An acidic patch, nonpolar side chains and exposed backbone each ask something different of a binder, and this site offers all of them close together. How can one small protein satisfy the charges while also covering the greasy surface? The target is a DUF2283 domain-containing protein from Halobacteroidaceae, and the binder is a nanobody.

Target sequence: MMEIEFKVKVTYDQEADLGYIYLAEICEGEVEYSIKVEDKVLDFDGEGRLLGIEFLDGKAGLPKSLISKLEGEK

Starting nanobody: QVQLVESGGGLVQAGGSLRLSCAASGSISSPLRTGWYRQAPGKQRELVATILNAGRTIYADSVKGRFTISRDNAKNTVYLQMNSLKPEDTAVYYCRHSVFEDGYLTDYWGQGTQVTVSS

Backbone model:
């Protein structure tokens, strides 16, 4: 089993309750297609690699640990 | 510098139709997502319809079969054809354009247009 850790960026729009988790740098890769699964939209490149995930119901759908950090947890 | 302007809202009887338009002004790249959200008083803003990259459309279950989203890329305009309107469709409708800028998904929102459906 191989294990690595890396940092991802998470953004949240409070007015629209929209979240986004960046799993890769997207500035050079363009999203080719997207698939909706429940309240989430998965963004893929042209090779089928997952680039990021949008949360259409951010507070309900984002992991609880991330919600705590977004709300200014210590 | 980028502005979205919605039009086509108004008062309509139940069973009627409206066509919303959202025109983008300023320099905006091809959006990743172009769509419509709505917000009724006291409620959270919710998805109505969106066009994903590569043209696939998503609709909220409550509007499937009644609403149709379309886009004219040459005019930077997105449309929402709303048929068989119900009082439950009453809300402020907001246009959303999302683009990748400086490594982030940036959302642009219009100011909203009121749709009121009387019974």
């Amino acid at each position: 089993m191989m294990e690595i850790e890396f940092k991802v960026k998470v953004t949240y729009d409070q007015e629209a309750d929209l979240g986004y988790i960046y799993l890769a740098e997207i500035c050079e890769g363009e999203v080719e297609y997207s698939i909706k699964v429940e309240d989430k939209v998965l963004d893929f490149d042209g090779e089928g690699r997952l680039l990021g995930i949008e949360f259409l119901d951010g507070k309900a759908g984002l992991p609880k640990s991330l919600i705590s950090k977004l709300e200014g947890e210590k | 510098q980028v502005q979205l302007v919605e039009s086509g809202g108004g008062l309509v009887q139940a069973g009627g139709s409206l066509r919303l338009s959202c025109a983008a002004s300023g320099s905006i790249s091809s959006p990743l997502r172009t769509g419509w959200y709505r917000q009724a008083p006291g409620k959270q803003r919710e998805l109505v319809a969106t066009i994903l990259n590569a043209g696939r459309t998503i609709y909220a279950d409550s509007v499937k079969g009644r609403f149709t989203i379309s886009r004219d890329n040459a005019k930077n305009t997105v449309y929402l054809q709303m048929n068989s309107l119900k009082p439950e469709d009453t809300a402020v409708y907001y246009c959303r354009h999302s683009v990748f800028e400086d490594g982030y998904l940036t959302d642009y929102w219009g100011q909203g247009t009121q749709v009121t459906v009387s019974s």

Residues are numbered sequentially along each chain, not by an antibody scheme. All structures and binding effects here are computed, not measured. Each round makes one or more swaps in the parent, the best design so far, and is compared with it.

## Round 1: Position 33

What does reversing a charge in the binder's CDR1 with R33→E do?

Prediction: The swap is expected to hurt. R33 forms salt bridges with the target's D43 and E54 and lies against its V41 and E54. Glutamate probably cannot replace that pairing, though the variant has no reliable pose to inspect. The starting design remains the parent.

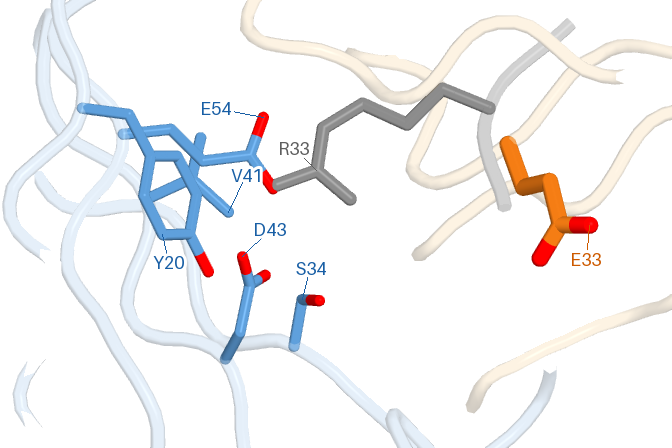
R33→E near the target's V41, D43 and E54, with the old side chain gray, the new one orange and target residues blue. Here and below, any dashes link polar atoms that lie close in one sampled model; the description keeps to bonds found in a majority of the models.

## Round 2: Positions 56 and 104

How does the binder fare with R56→T/Y104→G, in CDR2 and CDR3?

Prediction: The pair is computed to be favorable. R56 only grazes the target's S34, and T56 makes no lasting contact. Y104 hydrogen-bonds to the target's K9 and rests on K9 and T11, whereas G104 just brushes its Y22 and I26. The binder's I58 also gains contact with the target's L56. These changes do not clearly explain the gain, and neither swap can be credited alone. Both enter the new parent.

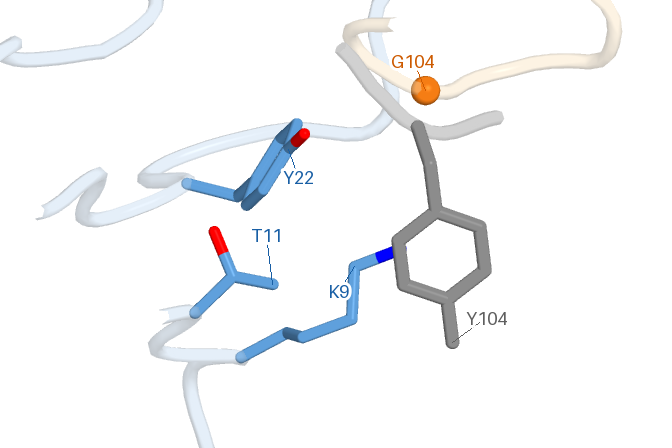
Y104→G beside the target's K9, T11 and Y22.

## Round 3: Position 52

Does the shorter side chain of L52→V matter in CDR2?

Prediction: This swap is expected to hurt. L52 sits against the target's V41, while valine only skims its S34 and the pose shifts. The binder's S30 gains a hydrogen bond to target E28, but its R33 loses packing against target V41 and E54, and its Q44 loses a hydrogen bond to the backbone of target Q14. Leucine's reach seems to help seat the binder, and it stays.

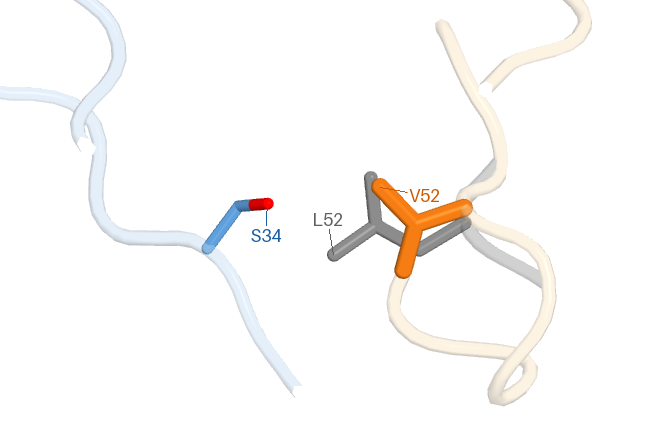
L52→V near the target's S34, with the old binder laid onto the new pose.

## Round 4: Position 102

What follows from D102→G in CDR3?

Prediction: The change is computed to be strongly unfavorable. D102 has no persistent contact with the target in the parent, yet the variant cannot be placed with confidence. Contacts do not explain this; aspartate may help shape the loop. D102 is kept.

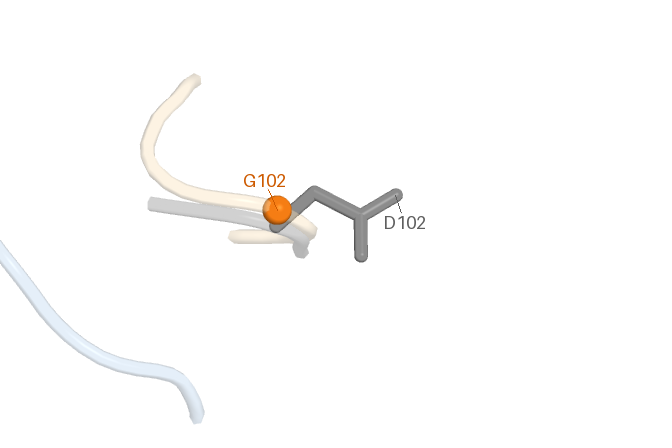
D102→G, with no target residue close enough to be drawn.

## Round 5: Position 52

What if CDR2 receives a long, charged side chain through L52→K?

Prediction: Expect this to hurt badly. The parent's leucine covers the target's V41, and the lysine variant has no dependable pose. Taken with valine, this suggests that the position needs both reach and nonpolar character. The parent is unchanged.

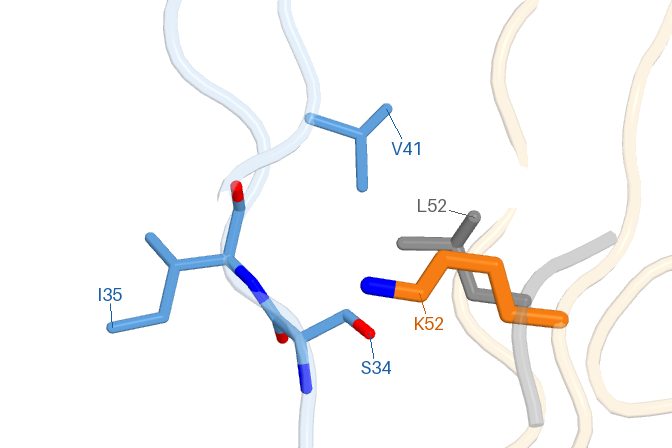
L52→K near the target's S34, I35 and V41, with the variant laid onto the parent's pose.

## Round 6: Positions 58 and 96

How does I58→K/R96→V, adding a charge in CDR2 and removing one in CDR3, turn out?

Prediction: Together the swaps are computed to be unfavorable, and no clear pose emerges. I58 rests on the target's K36 and L56, where lysine could meet a like charge. R96 lies on the target's L18 and forms a salt bridge with its E54, which valine cannot do. Either change might be responsible, and neither is kept.

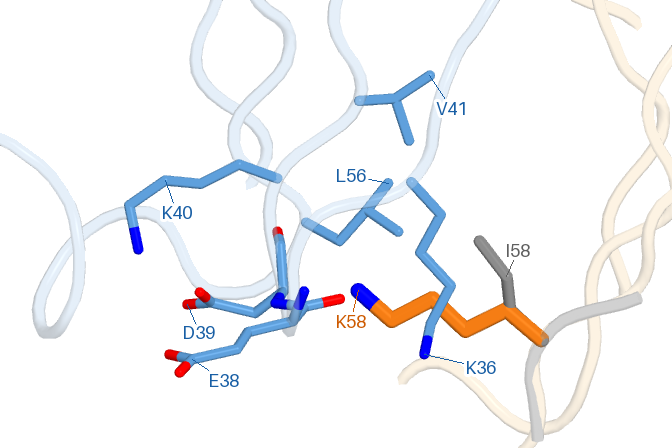
I58→K near the target's K36, V41 and L56, with the variant laid onto the parent's pose.

## Round 7: Position 34

What is the effect of T34→M in CDR1?

Prediction: It is expected to hurt severely. The binder's T34 makes no steady contact with the target, and the variant's placement is uncertain. The interface offers no explanation, although a longer side chain could disturb the nanobody's own packing. Threonine stays.

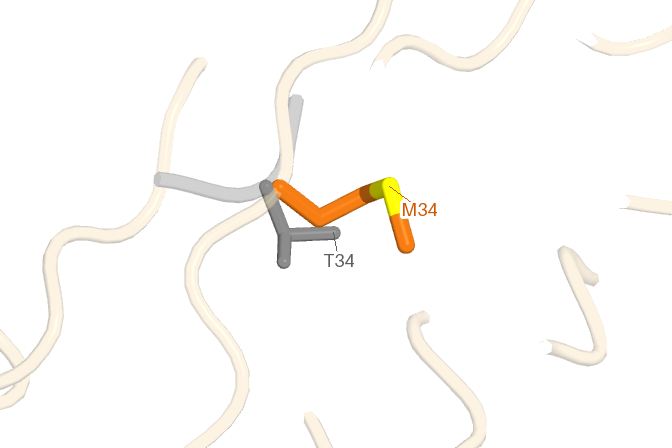
T34→M laid onto the parent's pose, with no target residue close enough to be drawn.

## Round 8: Position 33

How does a neutral amide fare in CDR1, with R33→N?

Prediction: The swap is computed to be highly unfavorable, leaving no trustworthy pose. Asparagine lacks the length and charge with which arginine engages the target's D43 and E54. Since a neutral residue also hurts, the likely problem is losing arginine, not simply adding an acid. The parent stands.

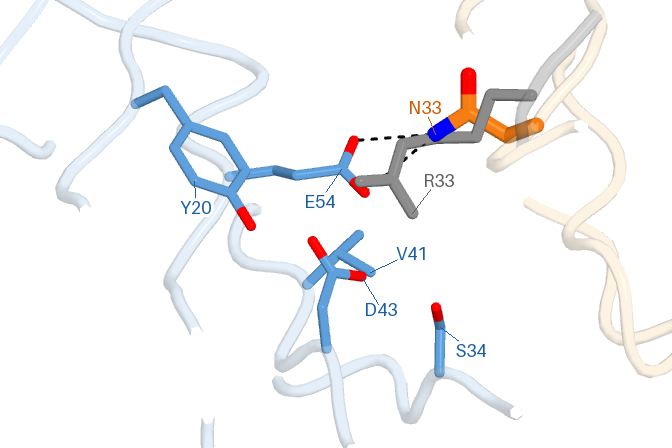
R33→N near the target's V41, D43 and E54.

## Round 9: Positions 100 and 103

What happens when CDR3 takes F100→R/G103→M?

Prediction: The combination is expected to hurt. F100 nestles against the target's Y20, I26 and V31, but arginine retains only V31. Position 103 just grazes the target's K9 before and after, and the binder's S29 loses a hydrogen bond to target E28. Poorer nonpolar packing is a plausible cause, though methionine may contribute. Both swaps are dropped.

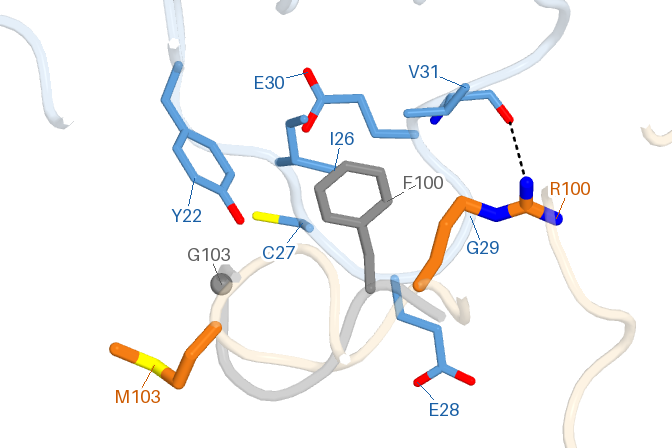
F100→R/G103→M near the target's Y22, I26, E28 and V31.

## Round 10: Positions 33 and 100

Where do the small hydroxyl side chains of R33→T/F100→S leave the design?

Prediction: The result is computed to be very unfavorable, with no reliable pose. Threonine cannot reproduce R33's salt bridges to the target's D43 and E54, and serine is probably too small to cover its Y20, I26 and V31. The two effects cannot be separated, and the parent is retained.

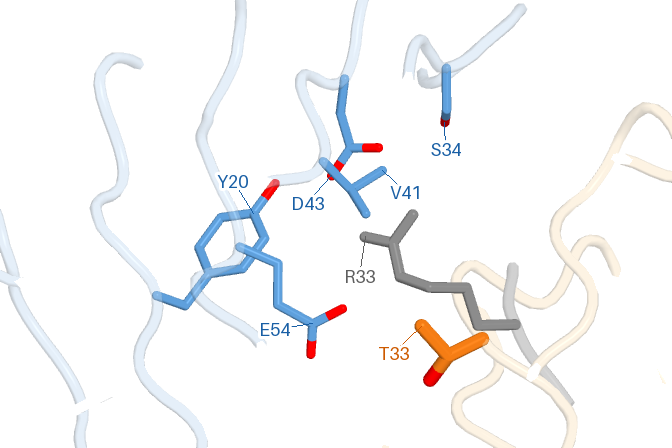
R33→T near the target's V41, D43 and E54, with the variant laid onto the parent's pose.

## Round 11: Positions 96 and 103

What does R96→K/G103→M, which preserves the charge of CDR3, do?

Prediction: These swaps are expected to hurt greatly, and the pose becomes uncertain. Lysine may not match the way arginine lies on the target's L18 while pairing with its E54. Alternatively, methionine may strain the loop where G103 brushes target K9. Neither is tested alone, and neither is adopted.

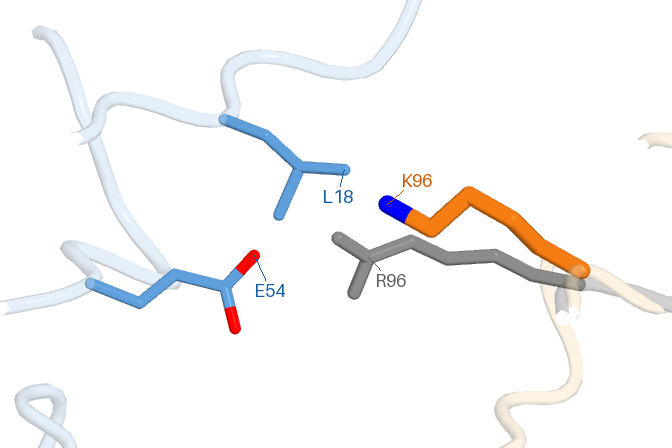
R96→K near the target's L18 and E54, with the variant laid onto the parent's pose.

## Round 12: Position 33

How does an imidazole ring serve in CDR1, with R33→H?

Prediction: Histidine is computed to be unfavorable. It still touches the target's E54, but the salt bridges and the contact with target V41 disappear. The binder's L32 gains contact with target D43, while its W109 leaves target L18. A shorter, mostly neutral side chain seems a poor partner for these acids, so R33 remains.

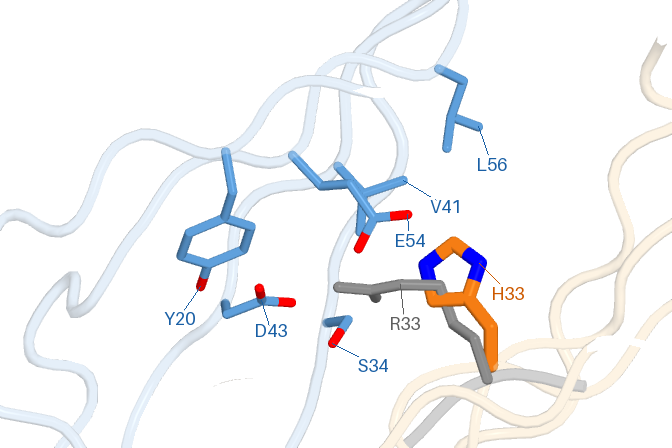
R33→H near the target's V41, D43 and E54.

## Round 13: Positions 33 and 104

What comes of placing prolines in CDR1 and CDR3 with R33→P/G104→P?

Prediction: The pair is expected to hurt a great deal and yields no dependable pose. P33 cannot form salt bridges with the target's D43 and E54. P104 restricts the backbone where glycine lightly touches the target's Y22 and I26. Either could matter, and the parent carries on.

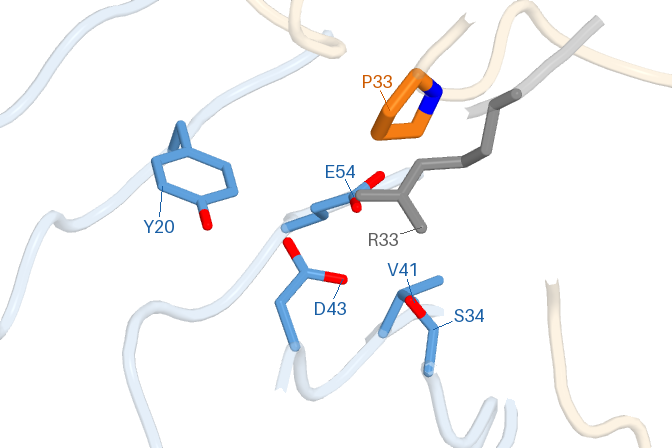
R33→P near the target's V41, D43 and E54.

## Round 14: Position 33

How does a short acid behave in CDR1, with R33→D?

Prediction: This is computed to be unfavorable. In place of arginine's salt bridges, D33 puts a negative charge near the target's E54. The binder's R96 also loses its bridge to E54, and its I58 loses contact with target L56. Arginine thus appears to support the surrounding interface too, and it is kept.

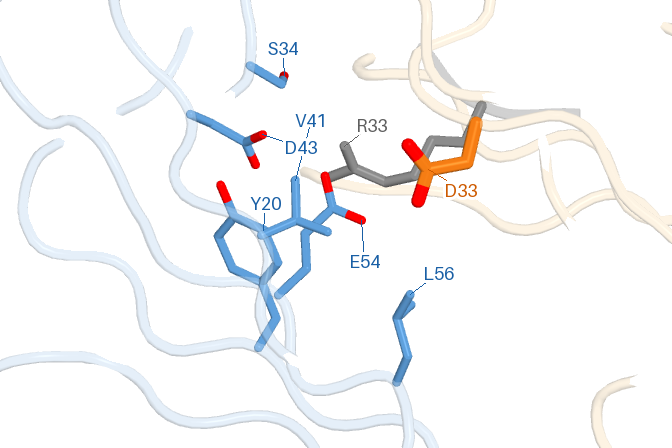
R33→D near the target's D43, E54 and L56.

## Round 15: Positions 96 and 105

How does CDR3 respond to R96→P/L105→I?

Prediction: A large unfavorable effect is computed, with no convincing pose. Proline removes the charge that pairs with the target's E54. L105 lies on the target's Y20 and hydrogen-bonds through its backbone to target Y22, an arrangement that isoleucine's branching might disturb. The blame cannot be divided, and both swaps are discarded.

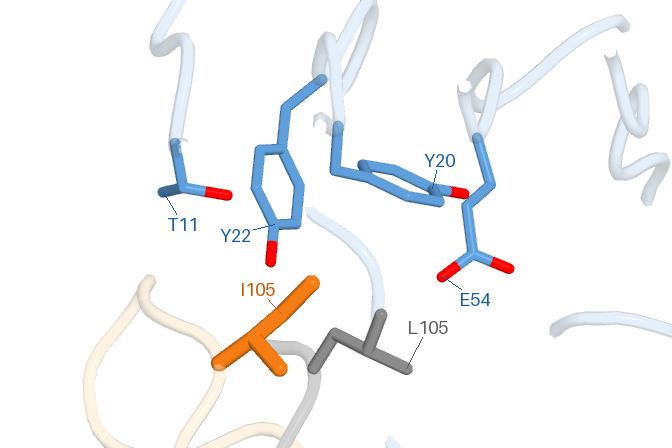
L105→I near the target's Y20 and Y22, with the variant laid onto the parent's pose.

## Round 16: Position 104

What does a large ring do in CDR3, with G104→W?

Prediction: The swap is computed to be about neutral. Glycine only brushes the target's Y22 and I26, whereas tryptophan settles against its K9, T11 and Y22. Bulk seems tolerated here, but more contact brings no predicted gain. G104 stays in the parent.

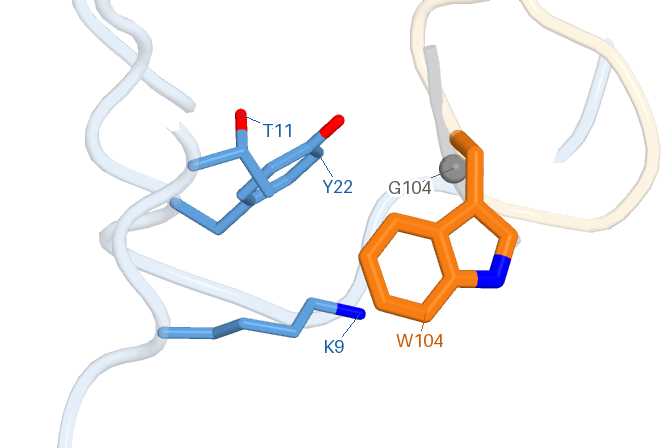
G104→W beside the target's K9, T11 and Y22.

## Round 17: Position 98

What is the effect of removing a CDR3 side chain with S98→G?

Prediction: It is expected to help. Neither serine nor glycine holds a contact with the target. Nearby, the binder's F100 gains contact with target D43, while its R33 stops packing against target E54. The benefit is probably indirect, perhaps from letting the loop settle differently. This variant becomes the parent.

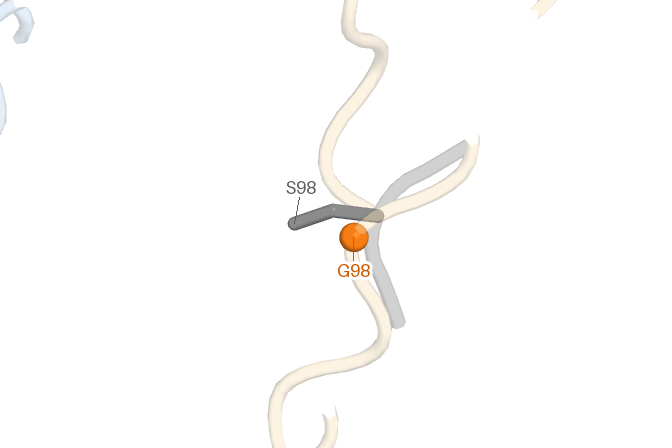
S98→G, with no target residue close enough to be drawn.

## Round 18: Position 32

How does the nonpolar-to-polar swap L32→N fare in CDR1?

Prediction: The swap is computed to be favorable. Leucine presses on the target's V31, while asparagine only skims its V31, S34 and D43. The binder's G103 and G104, however, gain hydrogen bonds from their backbone to that of target I26. Easing the contact at position 32 may let CDR3 approach that loop. N32 is carried into the new parent.

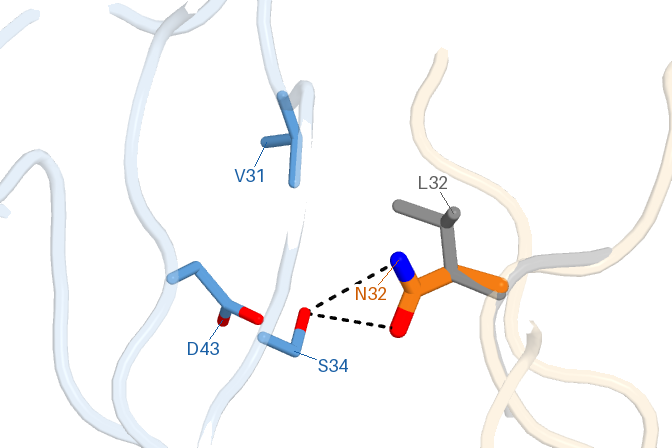
L32→N near the target's V31, S34 and D43.

## Round 19: Positions 34 and 99

What do the larger side chains of T34→M/V99→Y do in CDR1 and CDR3?

Prediction: They are expected to hurt sharply, leaving no reliable pose. Neither of the binder's original residues steadily touches the target, so contacts give no explanation. T34→M alone is very unfavorable in an earlier parent and may suffice here, leaving V99→Y's effect unknown. The parent is unchanged.

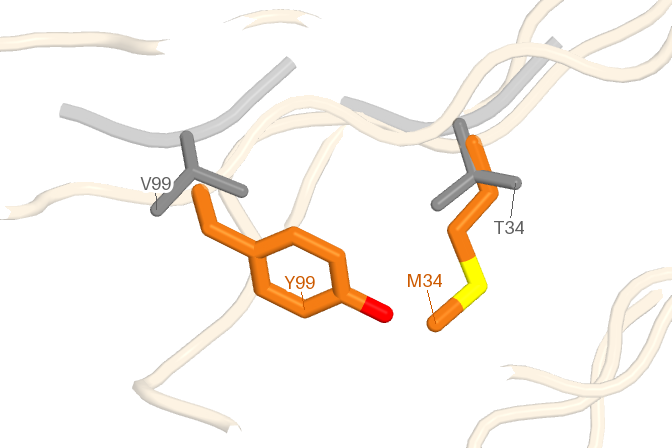
T34→M/V99→Y laid onto the parent's pose, with no target residue close enough to be drawn.

## The overall best design

The best design comes from round 18 and carries L32→N/R56→T/S98→G/Y104→G. It is predicted to bind far better than the starting nanobody, and its interface is modelled with confidence.

Final nanobody: QVQLVESGGGLVQAGGSLRLSCAASGSISSPNRTGWYRQAPGKQRELVATILNAGTTIYADSVKGRFTISRDNAKNTVYLQMNSLKPEDTAVYYCRHGVFEDGGLTDYWGQGTQVTVSS

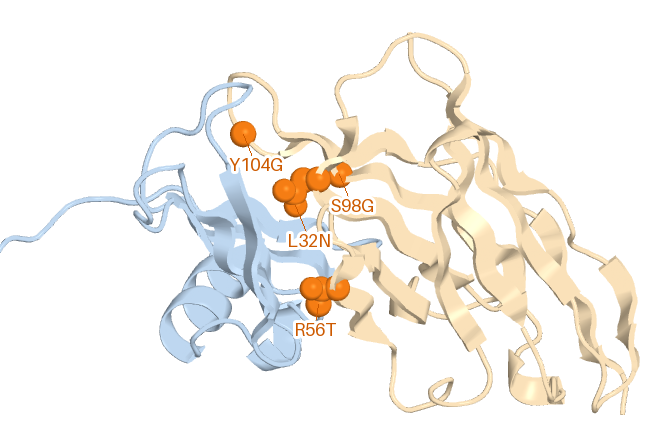
The whole final complex, with the target pale blue, the binder pale orange and side chains that differ from the start as orange spheres.

## What this target wants

The predictions favor long, positive side chains facing the target's acids. The binder's R33 bridges to target D43 and E54, and every replacement tried is expected to hurt. Its R96 pairs with target E54 and lies on L18, though it is only ever swapped alongside another residue.

Around these charges, the models favor nonpolar cover: binder L52 on target V41, I58 on K36 and L56, F100 on Y20, I26 and V31, and L105 on Y20. Of these, only leucine at 52 is tested alone. The framework extends the modelled interface, with binder Y37 and W109 on target L18 and binder R45 forming a salt bridge with target E15.

The favored design also has glycines at 98, 103 and 104, the latter two bonding to the backbone of target I26, and a light-touching asparagine at 32. The predictions argue against replacing R33, shortening or charging L52, or expecting bulk at 104 to add affinity. They also warn against treating residues without target contacts as free to change, since T34→M and D102→G are each computed to be strongly unfavorable.